Editing an antibody Fv against a peptidylprolyl isomerase from Emiliania huxleyi

Target isomerase sequence: MGKKQPEADPPVRVETTTEGDGKTYPSHGDALTVHYTGRLAKSDEVFDNSRERAPFSFTLGAGTVIRGWELGVASMSLGQRATLSISAEAAYGRKGCDQRGNASGTGFIPPNAALIFDVELLDI

Starting Fv, heavy and light variable domains: VH: QVQLVESGGGVVQPGRSLRLSCAASGFTFSNFEMHWVRQAPGKGLEWVALILNRSGITYYSDSVKGRFTISRDNSKNTLYLQLKSLRPDDTAVYYCVGNKPGLQPQTFDHWGQGTLVTVSS VL: DIQMTQSPSSLSASIGDRVTITCRASRHIDDFLNWYQHKPGRAPKLLIYEASTLAAGVPSRFSGSGSGTDFTFTISSLQPEDFATYYCQQSYSTHTAFGGGTKVDIK

The site on the isomerase comprised strand residues A31, T33, F56, S57, T59, L122 and D123, together with loop residues R53, A54, P55, L78, A103, S104 and I124. Numbering is sequential along each chain and follows no antibody scheme. All structures and binding effects described here were computed, and none should be taken as an experimental finding. Each round edited the best design so far, called the incumbent. The first incumbent was the starting Fv, which could not be placed on the target with any confidence.

Round 1 tried heavy R54P/I57V/P101S with light Y92M, spanning CDR-H2, CDR-H3 and CDR-L3. With the starting pose uncertain, the old residues had no assignable contacts. Under these edits, predicted binding to the target was worse, and the starting Fv stayed. The variant had no dependable pose either, so contacts could not explain the loss.

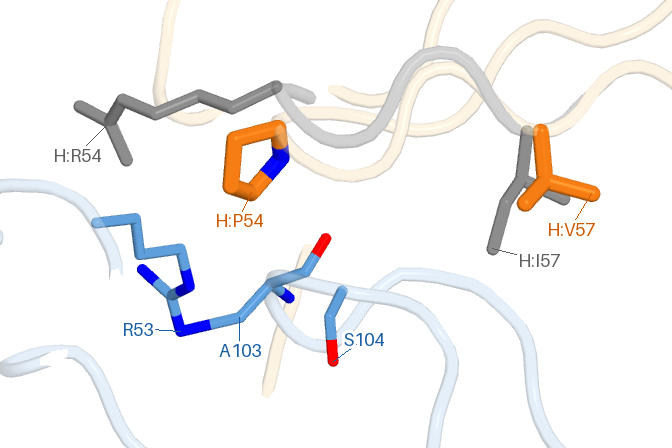
Heavy R54P/I57V near target R53, A103 and S104, with the old binder laid onto the new pose, old side chains in gray, new ones in orange and target residues in blue. Here and below, any dashes link polar atoms that lie close in one sampled model; the text counts only contacts that most of the models share.

Round 2 tried heavy P105V in CDR-H3, where the proline's partners were likewise unknown. According to the prediction, this variant bound the target worse than the incumbent, and it was dropped. Its placement remained uncertain, leaving no structural account of why valine fared poorly.

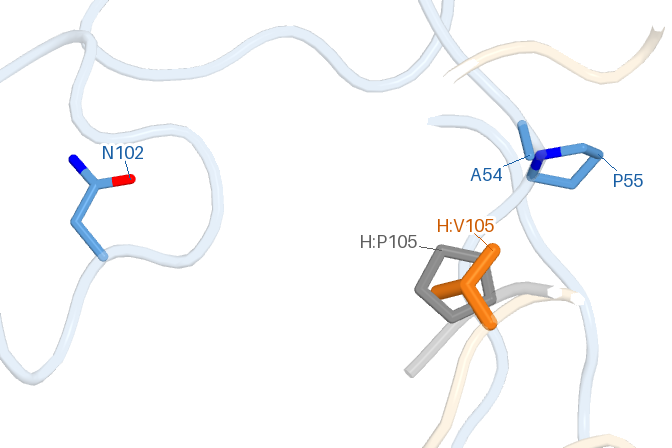
Heavy P105V with target A54, P55 and N102.

Round 3 tried heavy L103I, another CDR-H3 residue without assignable contacts. Once assessed, the binder was predicted to outperform the incumbent, and the edit was carried forward. The Fv now had a pose that could be interpreted, although heavy I103 made no consistent contact with the target. Isoleucine branches closer to the backbone than leucine, so it may have influenced the loop's shape in this particular background, but the contacts did not explain the gain.

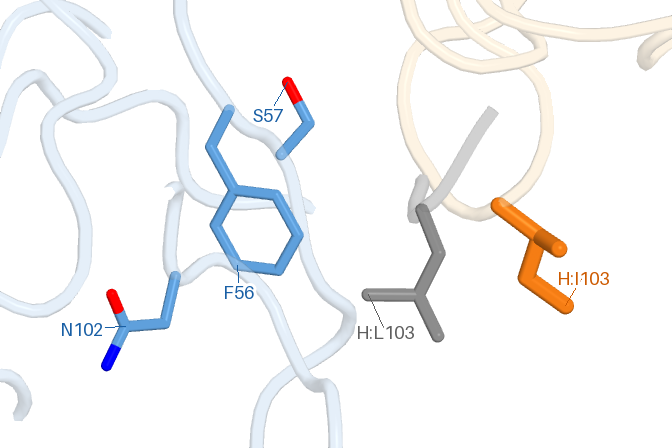
Heavy L103I with target F56, S57 and N102.

Round 4 tried heavy E33K/N53D/S55T/I57K. Heavy E33, in CDR-H1, had grazed target T33 and S57. In CDR-H2, heavy N53 had rested against target D123 and heavy I57 against target L122, while heavy S55 had hydrogen-bonded to both D123 and the backbone of L122. Computational scoring placed the variant far below the incumbent, and it was discarded. It no longer settled into a reliable pose. An aspartate beside target D123 could have caused charge repulsion, and threonine's extra methyl group could have crowded the hydrogen bonds, but neither edit was tested separately.

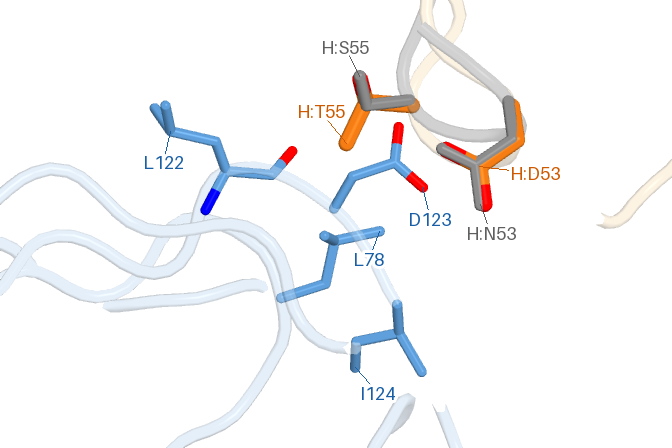
Heavy S55T/N53D, with the variant laid onto the earlier design's pose, near target L78, L122, D123 and I124.

Round 5 tried heavy N53G alone, removing the side chain that had lain against target D123. Modelled binding under this edit was severely impaired, and the incumbent stood. No trustworthy pose remained. Glycine offers no side-chain packing and makes the backbone more flexible, and this version of the Fv may have had too little support elsewhere to absorb that.

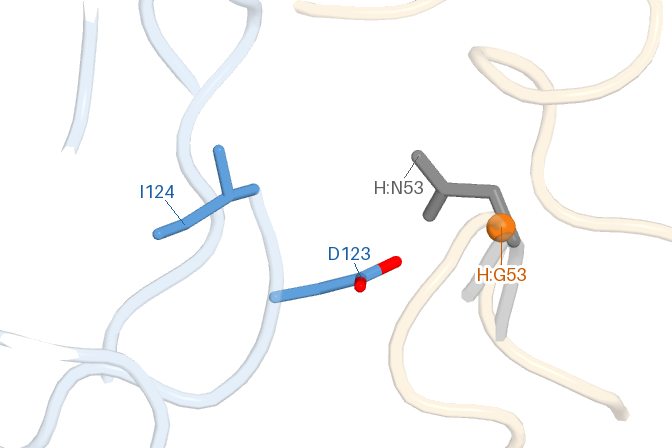
Heavy N53G with target D123 and I124.

Round 6 tried light Y92H/S93I in CDR-L3. Light Y92 had packed against target R53 and shared a backbone-to-backbone hydrogen bond with target A54, while light S93 had only brushed those two residues. The predicted effect on binding was detrimental, so the pair was left behind. The variant could not be placed with confidence. A tyrosine ring gives arginine a broad face to lie on, which the smaller histidine may have matched poorly, though the added isoleucine could also have been responsible.

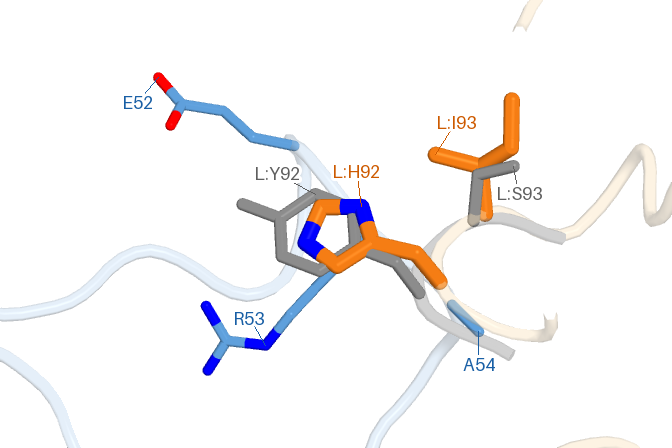
Light Y92H/S93I with target E52, R53 and A54.

Round 7 tried heavy E33P, replacing the glutamate that had lightly touched target T33 and S57. Under this edit, computed binding to the target was better, and the variant became the incumbent. The proline had no persistent target contact, but new interactions appeared elsewhere. Heavy N53 hydrogen-bonded to the backbone of target A31, heavy R54 packed against target I124, and heavy G102 formed a backbone-to-backbone hydrogen bond with target S57. The benefit was therefore probably indirect: exchanging a poorly partnered charge for a compact, rigid residue may have let the neighboring loops seat more closely.

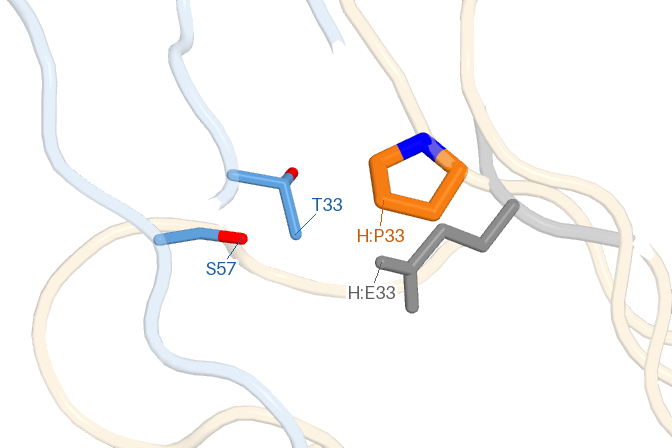
Heavy E33P with target T33 and S57.

Round 8 tried heavy N53Y/Q106Y. Heavy N53 had bonded to the backbone of target A31, packed against target D123 and reached that aspartate with a backbone hydrogen bond. Heavy Q106, in CDR-H3, had just skimmed target A54. According to the prediction, the variant bound far worse than the incumbent, and it was rejected. Its position on the target was unresolved. An aromatic ring may have been too large for the space beside target D123, although the two tyrosines' effects could not be separated.

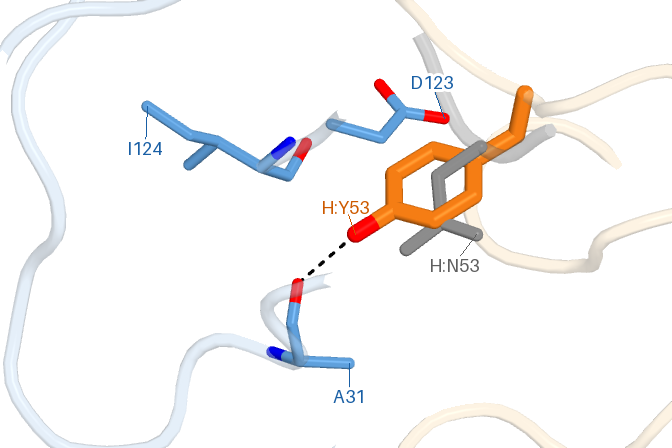
Heavy N53Y with target A31, D123 and I124.

Round 9 tried heavy S55D/I103Y. Heavy S55 had engaged target D123 through both backbone and side chain and had also bonded to the backbone of target L122. Heavy I103 had made only glancing contact with target S57. On assessment, the binder was predicted to underperform the incumbent by a wide margin, and neither edit was kept. No clear pose emerged. Aspartate normally cannot donate a side-chain hydrogen bond as serine does, and it would face another negative charge at target D123. That was a plausible cause, though the bulky tyrosine may have contributed.

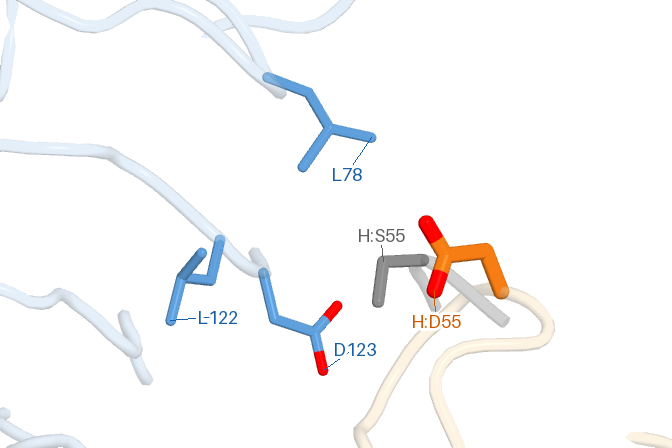
Heavy S55D with target L78, L122 and D123.

Round 10 tried heavy N99T/P105L in CDR-H3. Heavy N99 had lacked a regular target partner, and heavy P105 had sat against target A54. Computational scoring put the pair above the incumbent, and both edits were carried forward. Heavy T99 still made no stable contact, while heavy L105 packed against target P55. Light T94 gained packing on target A54, and the bond between heavy G102 and target S57 was lost. Leucine reaches farther than the valine of round 2, which may have suited the nonpolar ring of target P55. However, the background had changed since then, and the threonine's contribution was unknown.

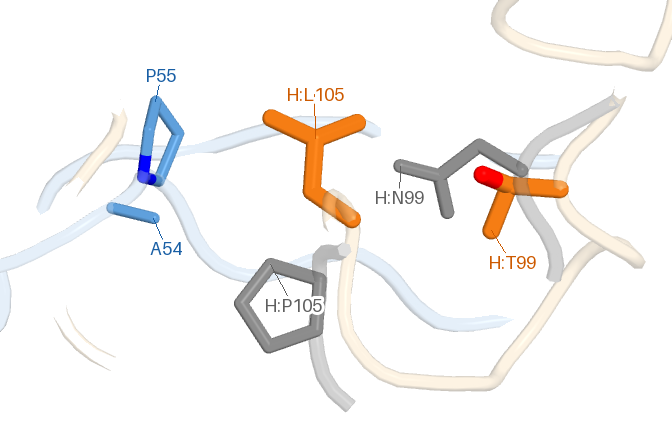
Heavy P105L/N99T with target A54 and P55.

Round 11 tried heavy L52K in CDR-H2, where the leucine had leaned on target D123. Predicted binding under this edit was greatly impaired, and the leucine stayed. The variant had no convincing pose. Lysine beside aspartate might suggest a salt bridge, but target D123 was already accepting hydrogen bonds from this loop. The lysine may have disturbed those bonds or buried a charge where nonpolar packing had served well.

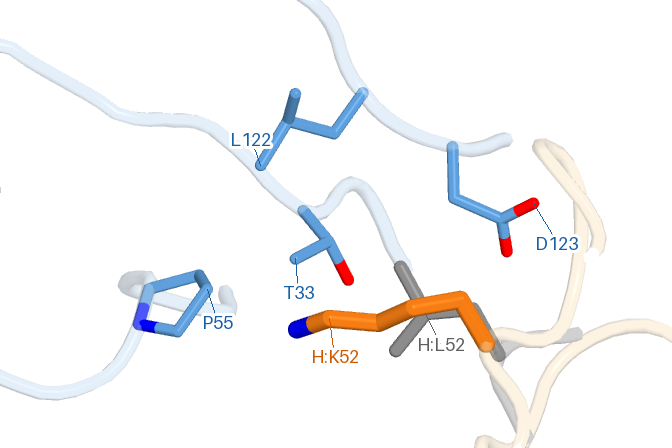
Heavy L52K, with the variant laid onto the earlier design's pose, near target T33, P55, L122 and D123.

Round 12 tried heavy R54F with light F32E/S93K/T94L. Heavy R54 had bonded through its backbone to target D123, and had both packed against target I124 and bonded to its backbone. Light F32, in CDR-L1, had lain against target R53, light S93 had grazed target A54, and light T94 had packed against target A54 and P55. The computed effect on binding was strongly detrimental, and the set was dropped. The pose became too uncertain to read. Phenylalanine could not have made the arginine's side-chain hydrogen bond, and the light chain gave up an aromatic contact, but the loss could not be traced to one edit.

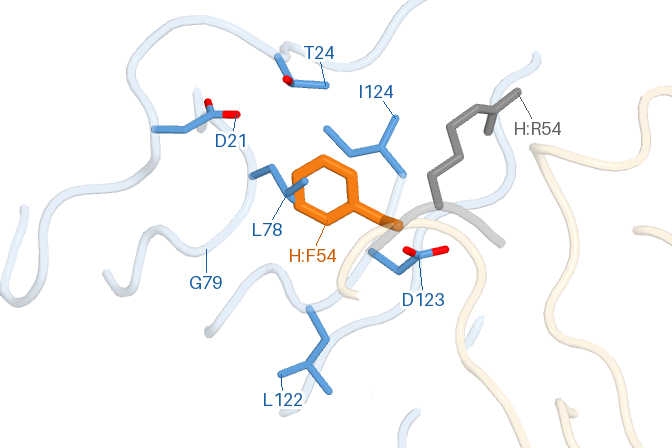
Heavy R54F, with the variant laid onto the earlier design's pose, near target residues including L78, L122, D123 and I124.

Round 13 tried heavy R54K/S55F/I57V/L105Y. Heavy R54 and S55 had supplied hydrogen bonds along target L122 to I124, heavy I57 had packed against target L122, and heavy L105 had rested on target P55. Under these edits, binding was expected to be far worse, and the incumbent remained. No reliable placement was found. Replacing the serine's small hydroxyl with a phenyl ring was a likely problem, consistent with rounds 4 and 9, although each of those also changed other residues.

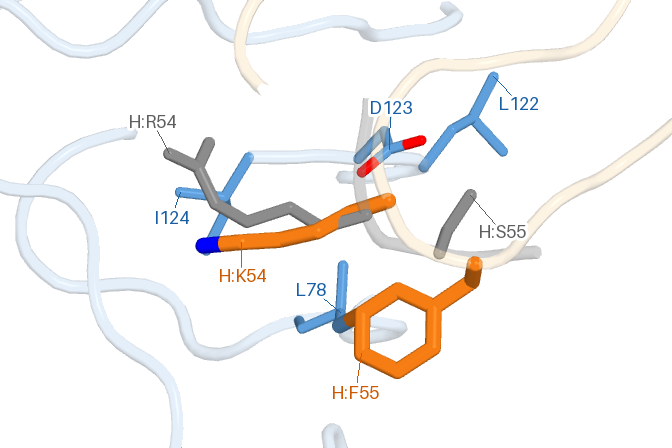
Heavy S55F/R54K with target L78, L122, D123 and I124.

Round 14 tried heavy N53G/I103L with light D30T/S91G. Heavy N53 had engaged target A31 and D123, and heavy I103 had brushed target S57. Light D30, in CDR-L1, had no consistent partner, and light S91, in CDR-L3, had skimmed target A54. According to the prediction, this variant bound better than the incumbent, and all four edits were adopted.

Heavy G53 kept the backbone hydrogen bond to target D123, and light T30 now packed against target A103. Heavy L103 and light G91 still made only faint contact. Heavy Q104 gained packing on target S57 and a hydrogen bond to its backbone, and heavy L105 reached target T33. Meanwhile, light F32 lost its packing on target R53, as did light T94 on target A54. The set included the glycine that had done so badly in round 5, and it reversed round 3. A better-seated CDR-H3 and the new light-chain contact may have made the asparagine dispensable, but no single edit could be credited.

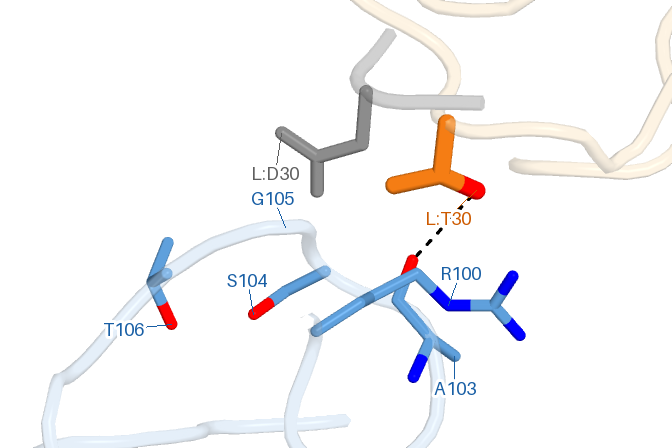
Light D30T with target R100, A103, S104, G105 and T106.

Round 15 tried heavy F108L, near the base of CDR-H3, where the phenylalanine had no lasting target contact. Once assessed, the binder was predicted to perform about like the incumbent, which was retained. The leucine had no steady partner either, so the exchange of one hydrophobic residue for another probably left the interface much as it was.

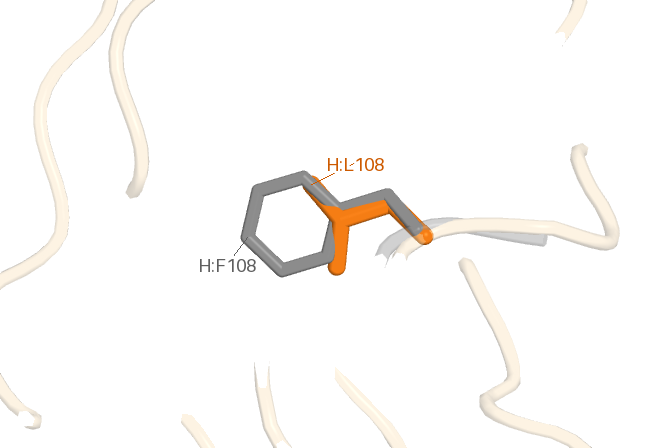
Heavy F108L, with no target residue close enough to be drawn.

The best design overall came from round 14. It had a confidently modelled interface and was predicted to bind far better than the start. It carried heavy E33P/N53G/N99T/P105L and light D30T/S91G, with heavy position 103 back at its original leucine.

Final Fv: VH: QVQLVESGGGVVQPGRSLRLSCAASGFTFSNFPMHWVRQAPGKGLEWVALILGRSGITYYSDSVKGRFTISRDNSKNTLYLQLKSLRPDDTAVYYCVGTKPGLQLQTFDHWGQGTLVTVSS VL: DIQMTQSPSSLSASIGDRVTITCRASRHITDFLNWYQHKPGRAPKLLIYEASTLAAGVPSRFSGSGSGTDFTFTISSLQPEDFATYYCQQGYSTHTAFGGGTKVDIK

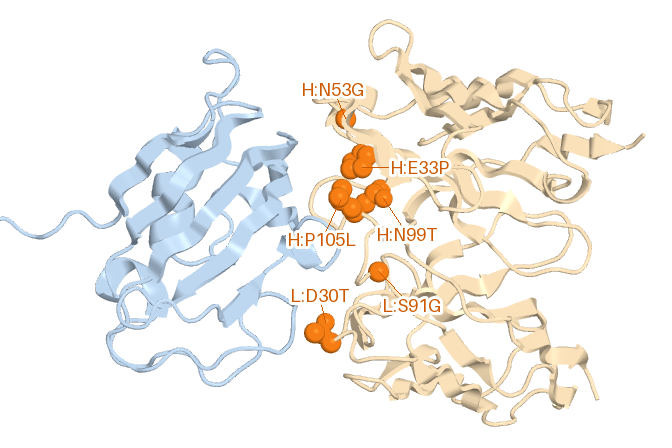
The whole final complex, with the target in pale blue, the binder in pale orange and the side chains that differ from the start as orange spheres.

Taken together, the predictions favored a CDR-H2 that held target D123 through backbone hydrogen bonds from heavy G53, R54 and S55. They favored a small hydroxyl at heavy 55 to bond to the backbone of target L122, with aliphatic side chains on either side: heavy L52 against target L122 and D123, and heavy I57 against L122. In CDR-H3, the preferred design used the polar amide of heavy Q104 to bond to the backbone of target S57 while packing against target F56 and S57, and a leucine at heavy 105 to cover target T33 and P55. The light chain supplied an aromatic Y92 against target R53, with a backbone bond to target A54, and a small, neutral T30 against target A103. Proline at heavy 33 appeared to help indirectly.

The predictions argued most directly against lysine at heavy 52. With less certainty, because the edits came in groups, they disfavored replacing heavy S55 or light Y92 and putting acidic or aromatic side chains at heavy 53 and 55, or an aromatic one at heavy 54. The preferences for glycine at heavy 53 and leucine at heavy 103 appeared only in the company of other edits, so those choices would need reassessing in any new background.